# An antibody against dihydrodipicolinate reductase, swap by swap

How does an antibody grip a surface where aromatic side chains on strands lie beside loops bearing prolines and charges? It has to cover nonpolar rings without burying polar groups unpaired. That is the problem posed by this site on dihydrodipicolinate reductase from Rhodobacterales.

Target sequence: MRQFVLFFMLCWPLAVQADEAAWTPLSGAQISAALTGRVVQYGSAWQDFRASGKTLYNAGRDSWGYWRVEGDQYCSQWPPSDLWACYDMTGNGDRLRFIGAAGDISEAVYRPAAD

Starting antibody Fv: VH: EVQLVESGGGLVQPGGSLRLSCAASGFTFSDAYMNWVRQAPGKGLEWVGEIQSKLADYTTHYAESVKGRFTISRDDSKNSLYLQMNSLKTEDTAVYYCARLAAISSRRKRGVTNEAPWGQGTTVTVSS VL: DIVMTQTPLSLSVTPGQPASISCKSSQSLVGPFGKNLLNWVLQKPGQSPQRLIYEASNRDSGVPDRFSGSGSGTDFTLKISRVEAEDVGVYYCMQSFEPRTFGQGTKLEIK

This is the structural model for those sequences.
Amino acid sequence: MRQFVLFFMLCWPLAVQADEAAWTPLSGAQISAALTGRVVQYGSAWQDFRASGKTLYNAGRDSWGYWRVEGDQYCSQWPPSDLWACYDMTGNGDRLRFIGAAGDISEAVYRPAAD
Amino acid sequence: EVQLVESGGGLVQPGGSLRLSCAASGFTFSDAYMNWVRQAPGKGLEWVGEIQSKLADYTTHYAESVKGRFTISRDDSKNSLYLQMNSLKTEDTAVYYCARLAAISSRRKRGVTNEAPWGQGTTVTVSS
Amino acid sequence: DIVMTQTPLSLSVTPGQPASISCKSSQSLVGPFGKNLLNWVLQKPGQSPQRLIYEASNRDSGVPDRFSGSGSGTDFTLKISRVEAEDVGVYYCMQSFEPRTFGQGTKLEIK
């Protein structure tokens, strides 16, 4: 009974999970490689990640901040706030998700390098 | 437990100089962005400037009214914030507060933590 | 500089009655990740200022729930649902971009 349910659920969830199974957790090293020197787009907002540890966020107005990797998390600090906020990250091709402590998700795509 | 204590206020003539100090305790001072805010007698609050942490290269910003005359500095080894005031004017007469303005309250489950402390202030009087 | 305009500048309230203070900014206060960089600060008579509300709507620890902040973008409101004698003082809004600026203050008195 359970083996038939597991087989049926595997077939059914595989079709539903295809998008979810494509999202993989990023390690700290993978986060660093994914973000350093790149620009990502959050709909109308975008963010530039500098190798220096500086980052520029724009949603119509420039905001400069700092970013770093702590363990397997992306962390950022946005002056004048001195708080470091940390996020787990997942990747799926050219798509990235930033997952906050409350489970809130921000999704981004890479910008083309020429931009 | 969190505490900020200003000192160094006093009476000074126009054109003079004065150095204010702020002693911090009860939080990790070296991580904090620190600010000076002043209040002229009978008036509202006016932001004077900030100094950011070592990670931010101790970046400073100033209100236009004090640019070029005031310098903010810090000594993380002494948990101390400073305001050097030069070319003082009568309009600089105020109580000067040090403060951690933009700290975000933590998601603490126990107790109350003052995430944005202000000191008691020190009085500067610029008068002939 | 971002200009912060508070209304009213003075408010006399009967104890137990509500109070409302408006703060308007000359520019949007929306910062990174959509956060409204607007704080409310209270200075009670003879005391140092203290922050009540950060990011427009979050109460600091120890602030009574009769205080609430709302608004976004350029228009913000602080409400006190039932004013108590201990609430007297001057209320300031402050935007947290550089350079930081305060509203003119709203003096709350008991009738």

All structures here are modelled, and every verdict on binding is a prediction from scoring those models, with nothing measured. Binder residues are marked HC (heavy chain) or LC (light chain), and unmarked residues belong to the target. Numbering runs sequentially along each chain. Each mutant is made from, and compared with, the baseline, meaning the best design so far.

## Around the target's proline loop

What happens when HC Y33L is paired with LC Q27Y? HC Tyr33 lies against Gln77 and the stretch from Pro79 to Asp82, with a hydrogen bond to Gln77 and a backbone hydrogen bond to Asp82. LC Gln27 only grazes Arg61.

The pair is predicted to impair binding and is dropped. The model cannot place this mutant reliably, so its contacts are unknown. Losing the well-connected tyrosine is a plausible cause, but the swaps are not tested separately.

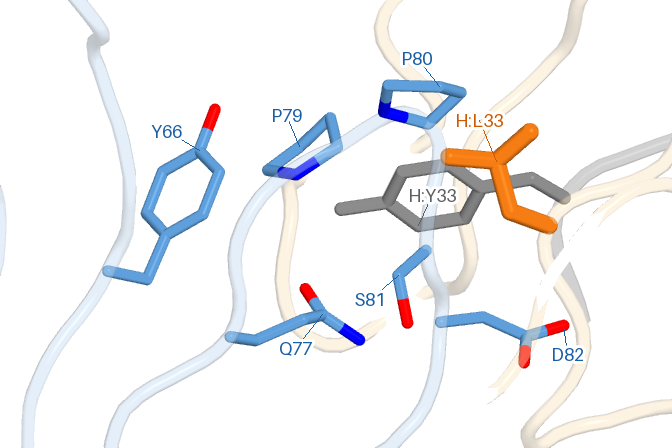
HC Y33L near Gln77 and Pro79 to Asp82, with the old side chain in gray, the new one in orange and target residues in blue. These views use one predicted model apiece and draw its polar contacts as dashes; the text counts only contacts that most of the models share.

How does HC Q52Y fare together with LC G34A? HC Gln52 brushes Tyr66 and Pro79, while LC Gly34 has no lasting contact with the target.

Predicted affinity rises sharply, and both swaps enter the baseline. HC Tyr52 rests on Pro79 and Pro80, and LC Ala34 just reaches Tyr57. Aromatic faces pair well with proline rings, and alanine may steady CDR-L1, so either swap could contribute.

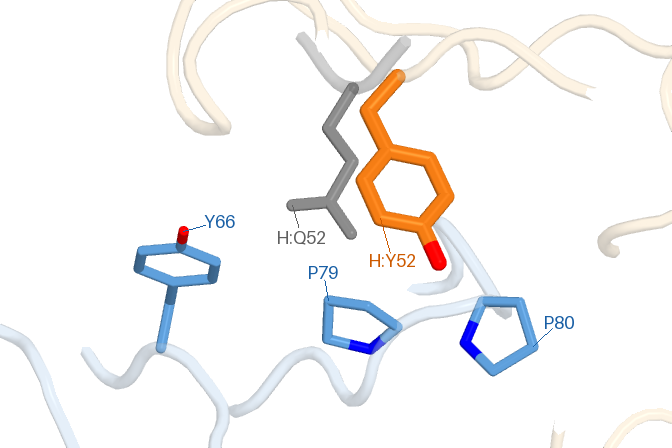
HC Q52Y beside Tyr66, Pro79 and Pro80.

What follows from LC F33I with LC E98Y? LC Phe33, which meets Trp78 in the starting design, now sits among Tyr42, Tyr74, Tyr87 and Phe98. LC Glu98 skims Pro80.

Computed binding goes down steeply, so the baseline stands. The antibody shifts, with LC Ile33 against Tyr57 and Trp78 and LC Tyr98 finding no steady partner. LC Leu37 gains contact with Pro80, but HC Tyr52 loses it, and hydrogen bonds from LC Gln27 and LC Ser28 to Arg61 disappear. Isoleucine probably fits the aromatic cluster less well than a flat ring, though the second swap may share the blame.

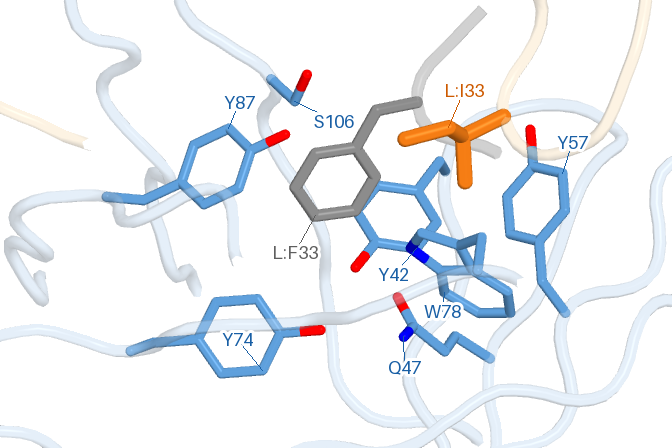
LC F33I with Tyr42, Tyr57, Tyr74, Trp78 and Tyr87.

What does HC E50D do on its own? The glutamate it replaces makes only glancing contact with Pro80.

This mutant is superior by the score and becomes the baseline. HC Asp50 touches Pro80 just as lightly, while LC Glu98 settles against that proline and LC Ser28 loses its backbone hydrogen bond to Arg61. A shorter side chain with the same charge may let its neighbours fit the loop more closely.

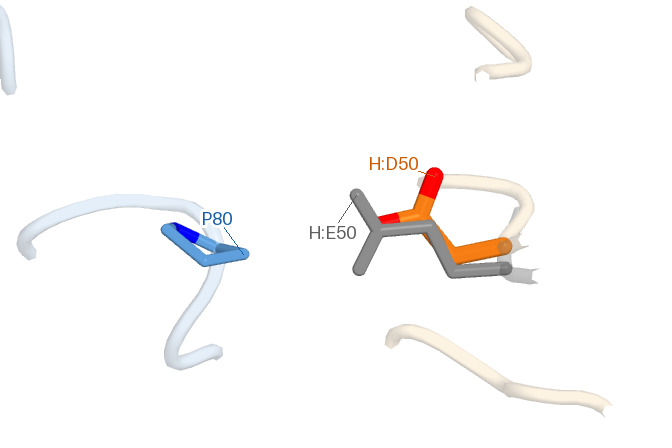
HC E50D next to Pro80.

## CDR-H3 and the light-chain loops

How does the design respond to HC S105G? This CDR-H3 serine is just within reach of Leu83.

Predicted affinity is about the same, and the swap is not kept. HC Gly105 has no stable target contact, and LC Ser28 regains its backbone hydrogen bond to Arg61. The serine side chain seems to add little.

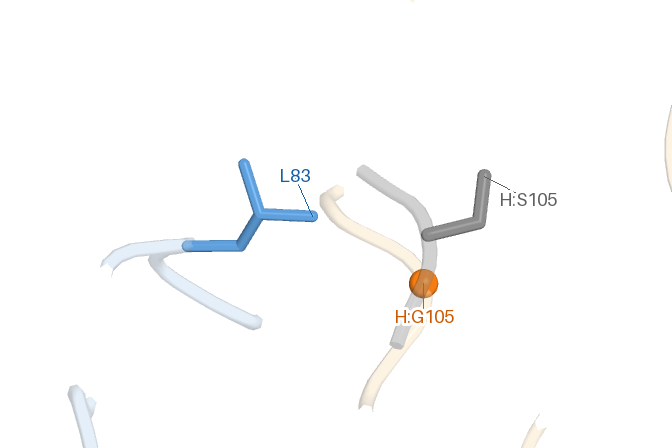
HC S105G near Leu83.

And if HC S105I is combined with LC P32V? HC Ser105 grazes Leu83, whereas LC Pro32 nestles against Tyr57, Ser63 and Trp78.

The mutant is inferior by the score and is set aside. HC Ile105 still only grazes Leu83, and LC Val32 keeps Tyr57 and Trp78 but not Ser63. LC Phe33 trades Phe98 for Tyr57, and LC Lys35 loses its salt bridge to Asp104. Proline's rigid ring may hold CDR-L1 in shape, although its effect is not isolated.

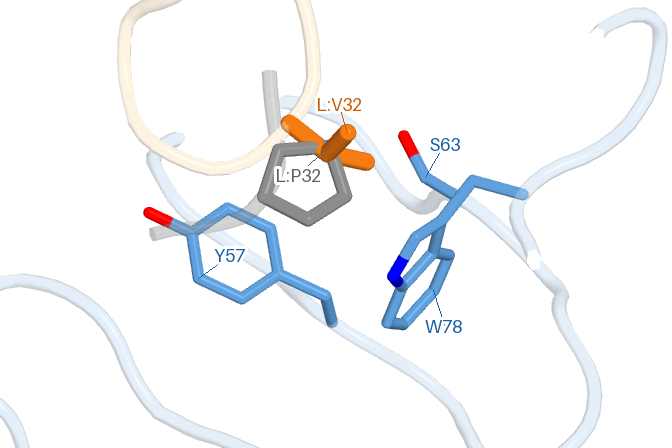
LC P32V among Tyr57, Ser63 and Trp78.

What is the effect of HC R108I? The arginine has no persistent contact with the target.

Predicted affinity falls, so arginine stays. HC Ile108 makes no steady contact either, yet the antibody moves and LC Glu98 comes away from Pro80. Direct contacts do not explain this; a branched, nonpolar residue may alter how CDR-H3 sits.

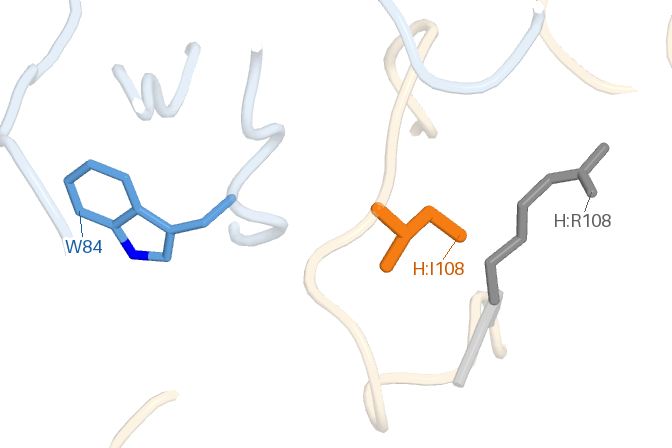
HC R108I near Trp84, with the old binder laid onto the new pose.

Where does LC S96D leave the design? The serine, in CDR-L3, lightly touches Pro80.

The swap is predicted to improve binding and is carried forward. LC Asp96 likewise only brushes Pro80, but LC Phe33 adds packing against Tyr57. The benefit is presumably indirect, perhaps from the new charge organizing nearby binder loops.

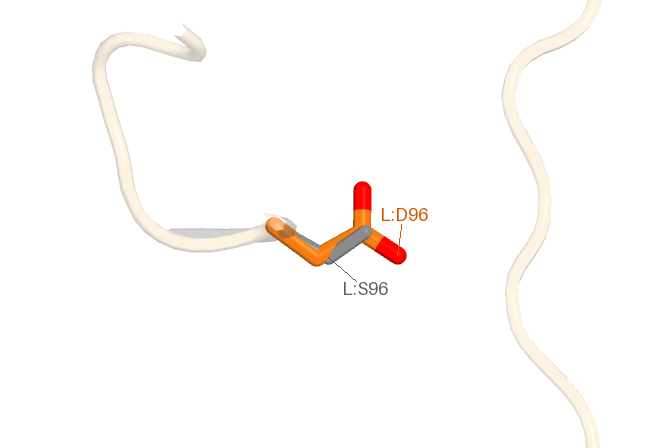
LC S96D, with no target residue close enough to draw.

What comes of HC A103N? The alanine does not engage the target in any steady way.

Computed binding is essentially level, and the baseline is retained. HC Asn103 just reaches Asp82, while LC Phe33 loses a backbone hydrogen bond to Tyr57. Such a faint polar contact apparently brings no net gain.

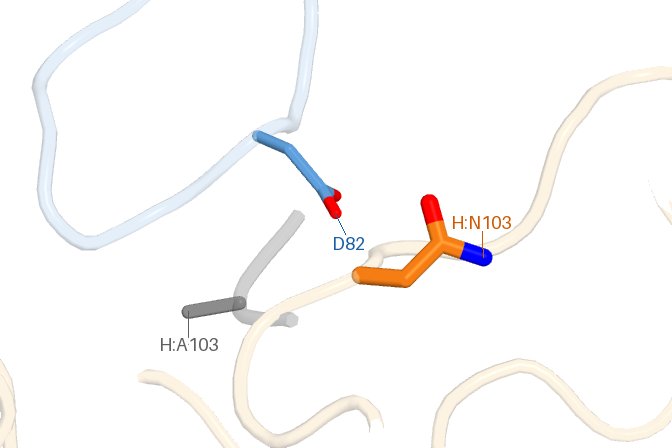
HC A103N beside Asp82, with the old binder overlaid on the new pose.

How about HC S106L, further along the loop? This serine also lacks a regular partner on the target.

The score hardly moves, and the swap is left out. HC Leu106 finds no partner either, which suggests that its nonpolar surface has nothing on the target to cover.

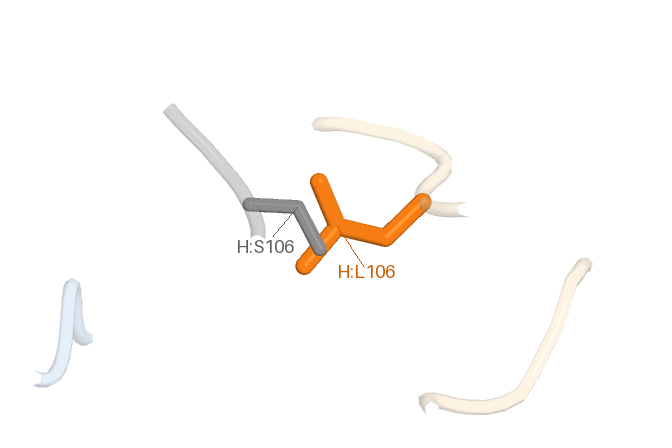
HC S106L, with the old binder overlaid on the new pose and no target residue near enough to show.

## The aromatic surfaces and their polar neighbours

What results when HC A56W accompanies HC R100P? HC Ala56 rests on Tyr66, and HC Arg100 forms a salt bridge with Asp82.

Predicted affinity falls a long way, and neither swap is kept. HC Trp56 spreads over Lys54, Trp64, Gly65, Tyr66 and Pro79, but HC Pro100 has no steady target contact. HC Leu55 gains a backbone hydrogen bond to Tyr66, and HC Leu101 and LC Asp96 meet Pro80. Meanwhile, packing is lost between HC Tyr33 and Gln77, HC Tyr52 and Pro80, and HC Ile104 and Leu83. The missing salt bridge, a proline-constrained backbone or crowding by tryptophan could each outweigh the added contacts.

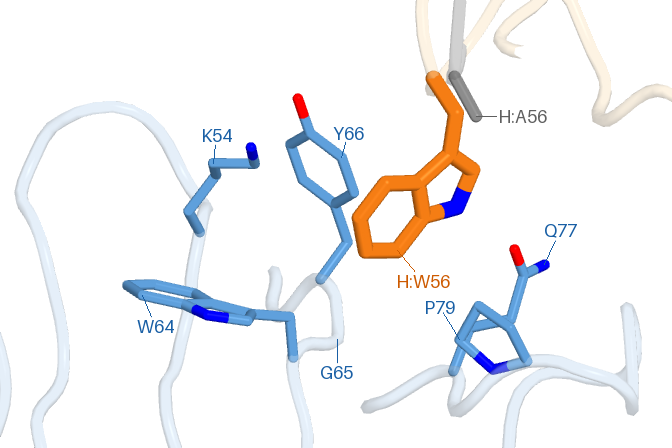
HC A56W with Lys54, Trp64, Gly65, Tyr66 and Pro79.

How do HC L55N and HC R108Q perform together? HC Leu55 lies against Tyr66 and Trp84, while HC Arg108 has no steady contact.

The mutant is comparable by the score, so the baseline holds. HC Asn55 only skims Tyr66, Gln77 and Trp84, HC Gln108 remains unengaged, and HC Tyr33 loses its packing on Gln77. Unless the swaps offset each other, the leucine's snug fit seems dispensable.

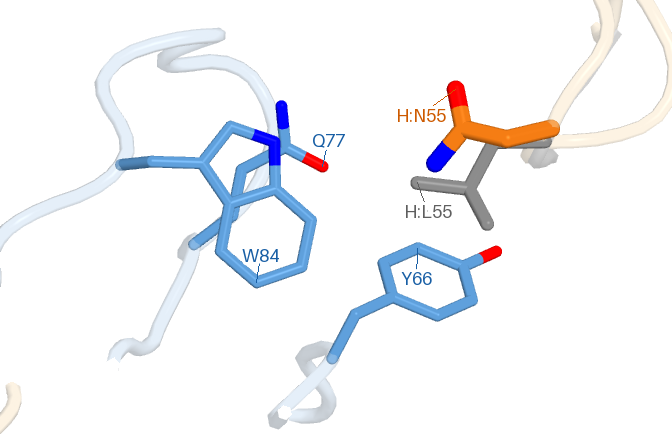
HC L55N near Tyr66, Gln77 and Trp84.

What does LC F33R do alone? In this baseline, LC Phe33 is surrounded by Tyr42, Tyr57, Tyr74, Tyr87 and Phe98, and has a backbone hydrogen bond to Tyr57.

The swap is predicted to impair binding severely and is rejected. LC Arg33 preserves the hydrogen bond but packs only against Tyr87. Since nothing else is swapped, the loss traces to this position, where a flexible, charged side chain probably cannot replace a ring among other rings.

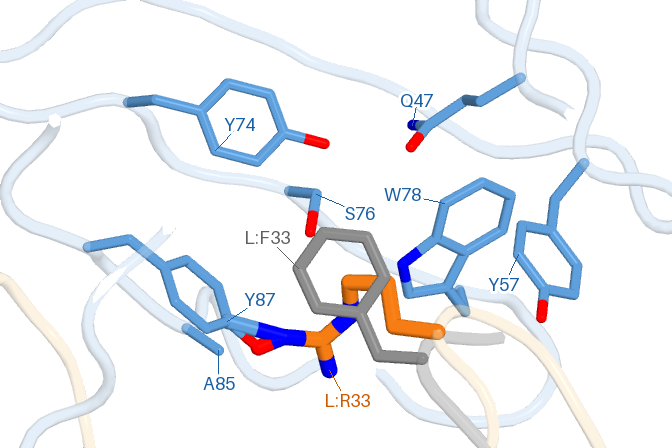
LC F33R with Tyr57, Tyr74, Trp78 and Tyr87.

How does HC Y33Q with LC E98L compare? HC Tyr33 still hydrogen-bonds to Gln77 and lines the loop from Pro79 to Asp82, and LC Glu98 leans on Pro80.

Computed binding goes down by a wide margin, and the pair is discarded. HC Gln33 retains Pro80 and Asp82, including the backbone hydrogen bond, but gives up Gln77, Pro79 and Ser81. LC Leu98 makes no lasting contact. Glutamine likely lacks the reach and broad face of tyrosine, though either swap may carry part of the cost.

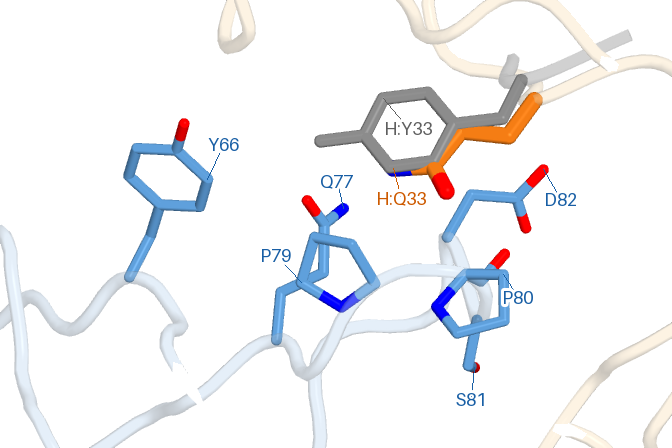
HC Y33Q alongside Gln77 and Pro79 to Asp82.

What about HC R108K? As before, the arginine has no consistent contact with the target.

Predicted affinity holds steady, and arginine remains. HC Lys108 is similarly unengaged. With lysine tolerated, glutamine tolerated in a pair and isoleucine unfavorable, this position may prefer a flexible, polar side chain.

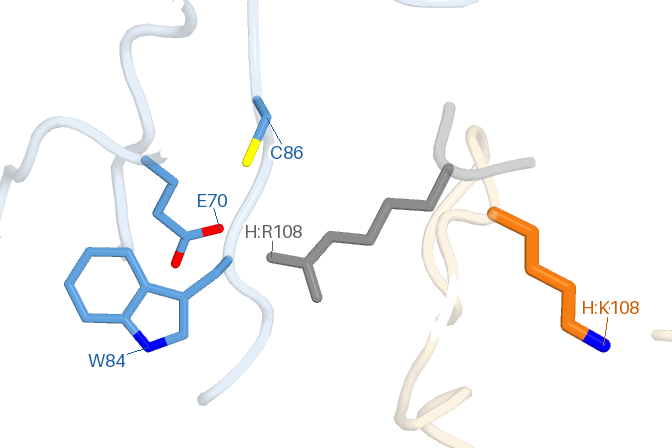
HC R108K with Glu70, Trp84 and Cys86.

What do HC L55E and LC G31L bring? HC Leu55 contacts Tyr66 and Trp84, and LC Gly31 grazes Tyr57.

This mutant is far inferior by the score and is not adopted. HC Glu55 leaves both rings and merely brushes Arg68, while LC Leu31 meets Trp78. LC Phe33 gains Ser106 and LC Lys35 hydrogen-bonds to Tyr87, but packing is lost between HC Tyr33 and Gln77, HC Ala56 and Tyr66, and LC Pro32 and Ser63. Because HC Asn55 is tolerated, losing leucine seems an insufficient explanation. A charge beside the rings, or new bulk in CDR-L1, is more likely.

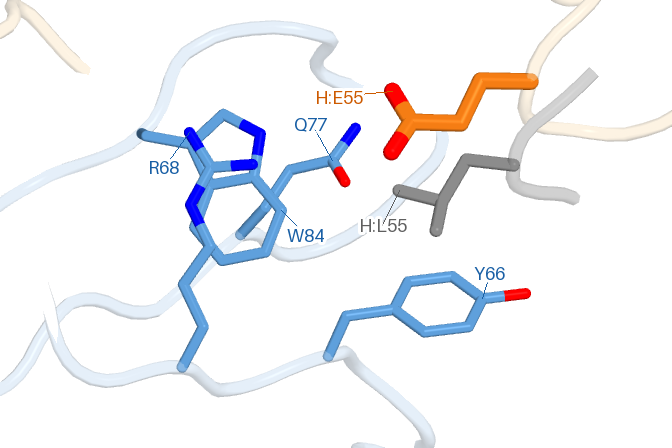
HC L55E near Tyr66, Arg68, Gln77 and Trp84.

## The whole interface

The best design carries HC E50D, HC Q52Y, LC G34A and LC S96D. Its predicted affinity is far above that of the start, and its interface is modelled with confidence.

Its sequence: VH: EVQLVESGGGLVQPGGSLRLSCAASGFTFSDAYMNWVRQAPGKGLEWVGDIYSKLADYTTHYAESVKGRFTISRDDSKNSLYLQMNSLKTEDTAVYYCARLAAISSRRKRGVTNEAPWGQGTTVTVSS VL: DIVMTQTPLSLSVTPGQPASISCKSSQSLVGPFAKNLLNWVLQKPGQSPQRLIYEASNRDSGVPDRFSGSGSGTDFTLKISRVEAEDVGVYYCMQDFEPRTFGQGTKLEIK

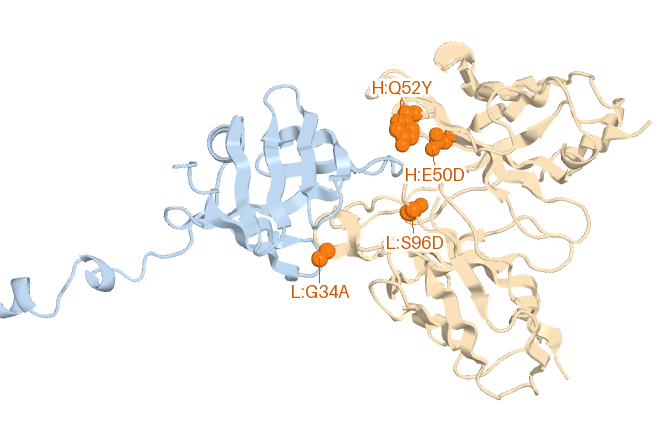
The final complex, with the target in pale blue, the binder in pale orange and side chains that differ from the start as orange spheres.

The predictions favor aromatic rings in two regions. LC Phe33 occupies the cluster of Tyr42, Tyr57, Tyr74, Tyr87 and Phe98, and has the clearest support. HC Tyr33 and HC Tyr52 cover Pro79 and Pro80, with the former also hydrogen-bonding to Gln77, although their evidence comes from paired swaps.

Around these rings, the models favor aspartate at HC 50 and LC 96, on the fringe of Pro80. The best design also keeps LC Pro32 against Tyr57, Ser63 and Trp78, small residues at LC 31 and LC 34, and salt bridges from HC Arg100 to Asp82 and LC Lys35 to Asp104. The single swaps at HC 103, HC 105 and HC 106 make little predicted difference.

The predictions argue against replacing the rings at LC 33 or HC 33 with aliphatic or polar side chains, and against isoleucine at HC 108. With less certainty about the individual swaps, they also discourage valine at LC 32, proline at HC 100, a negative charge at HC 55 and added bulk at HC 56 or LC 31.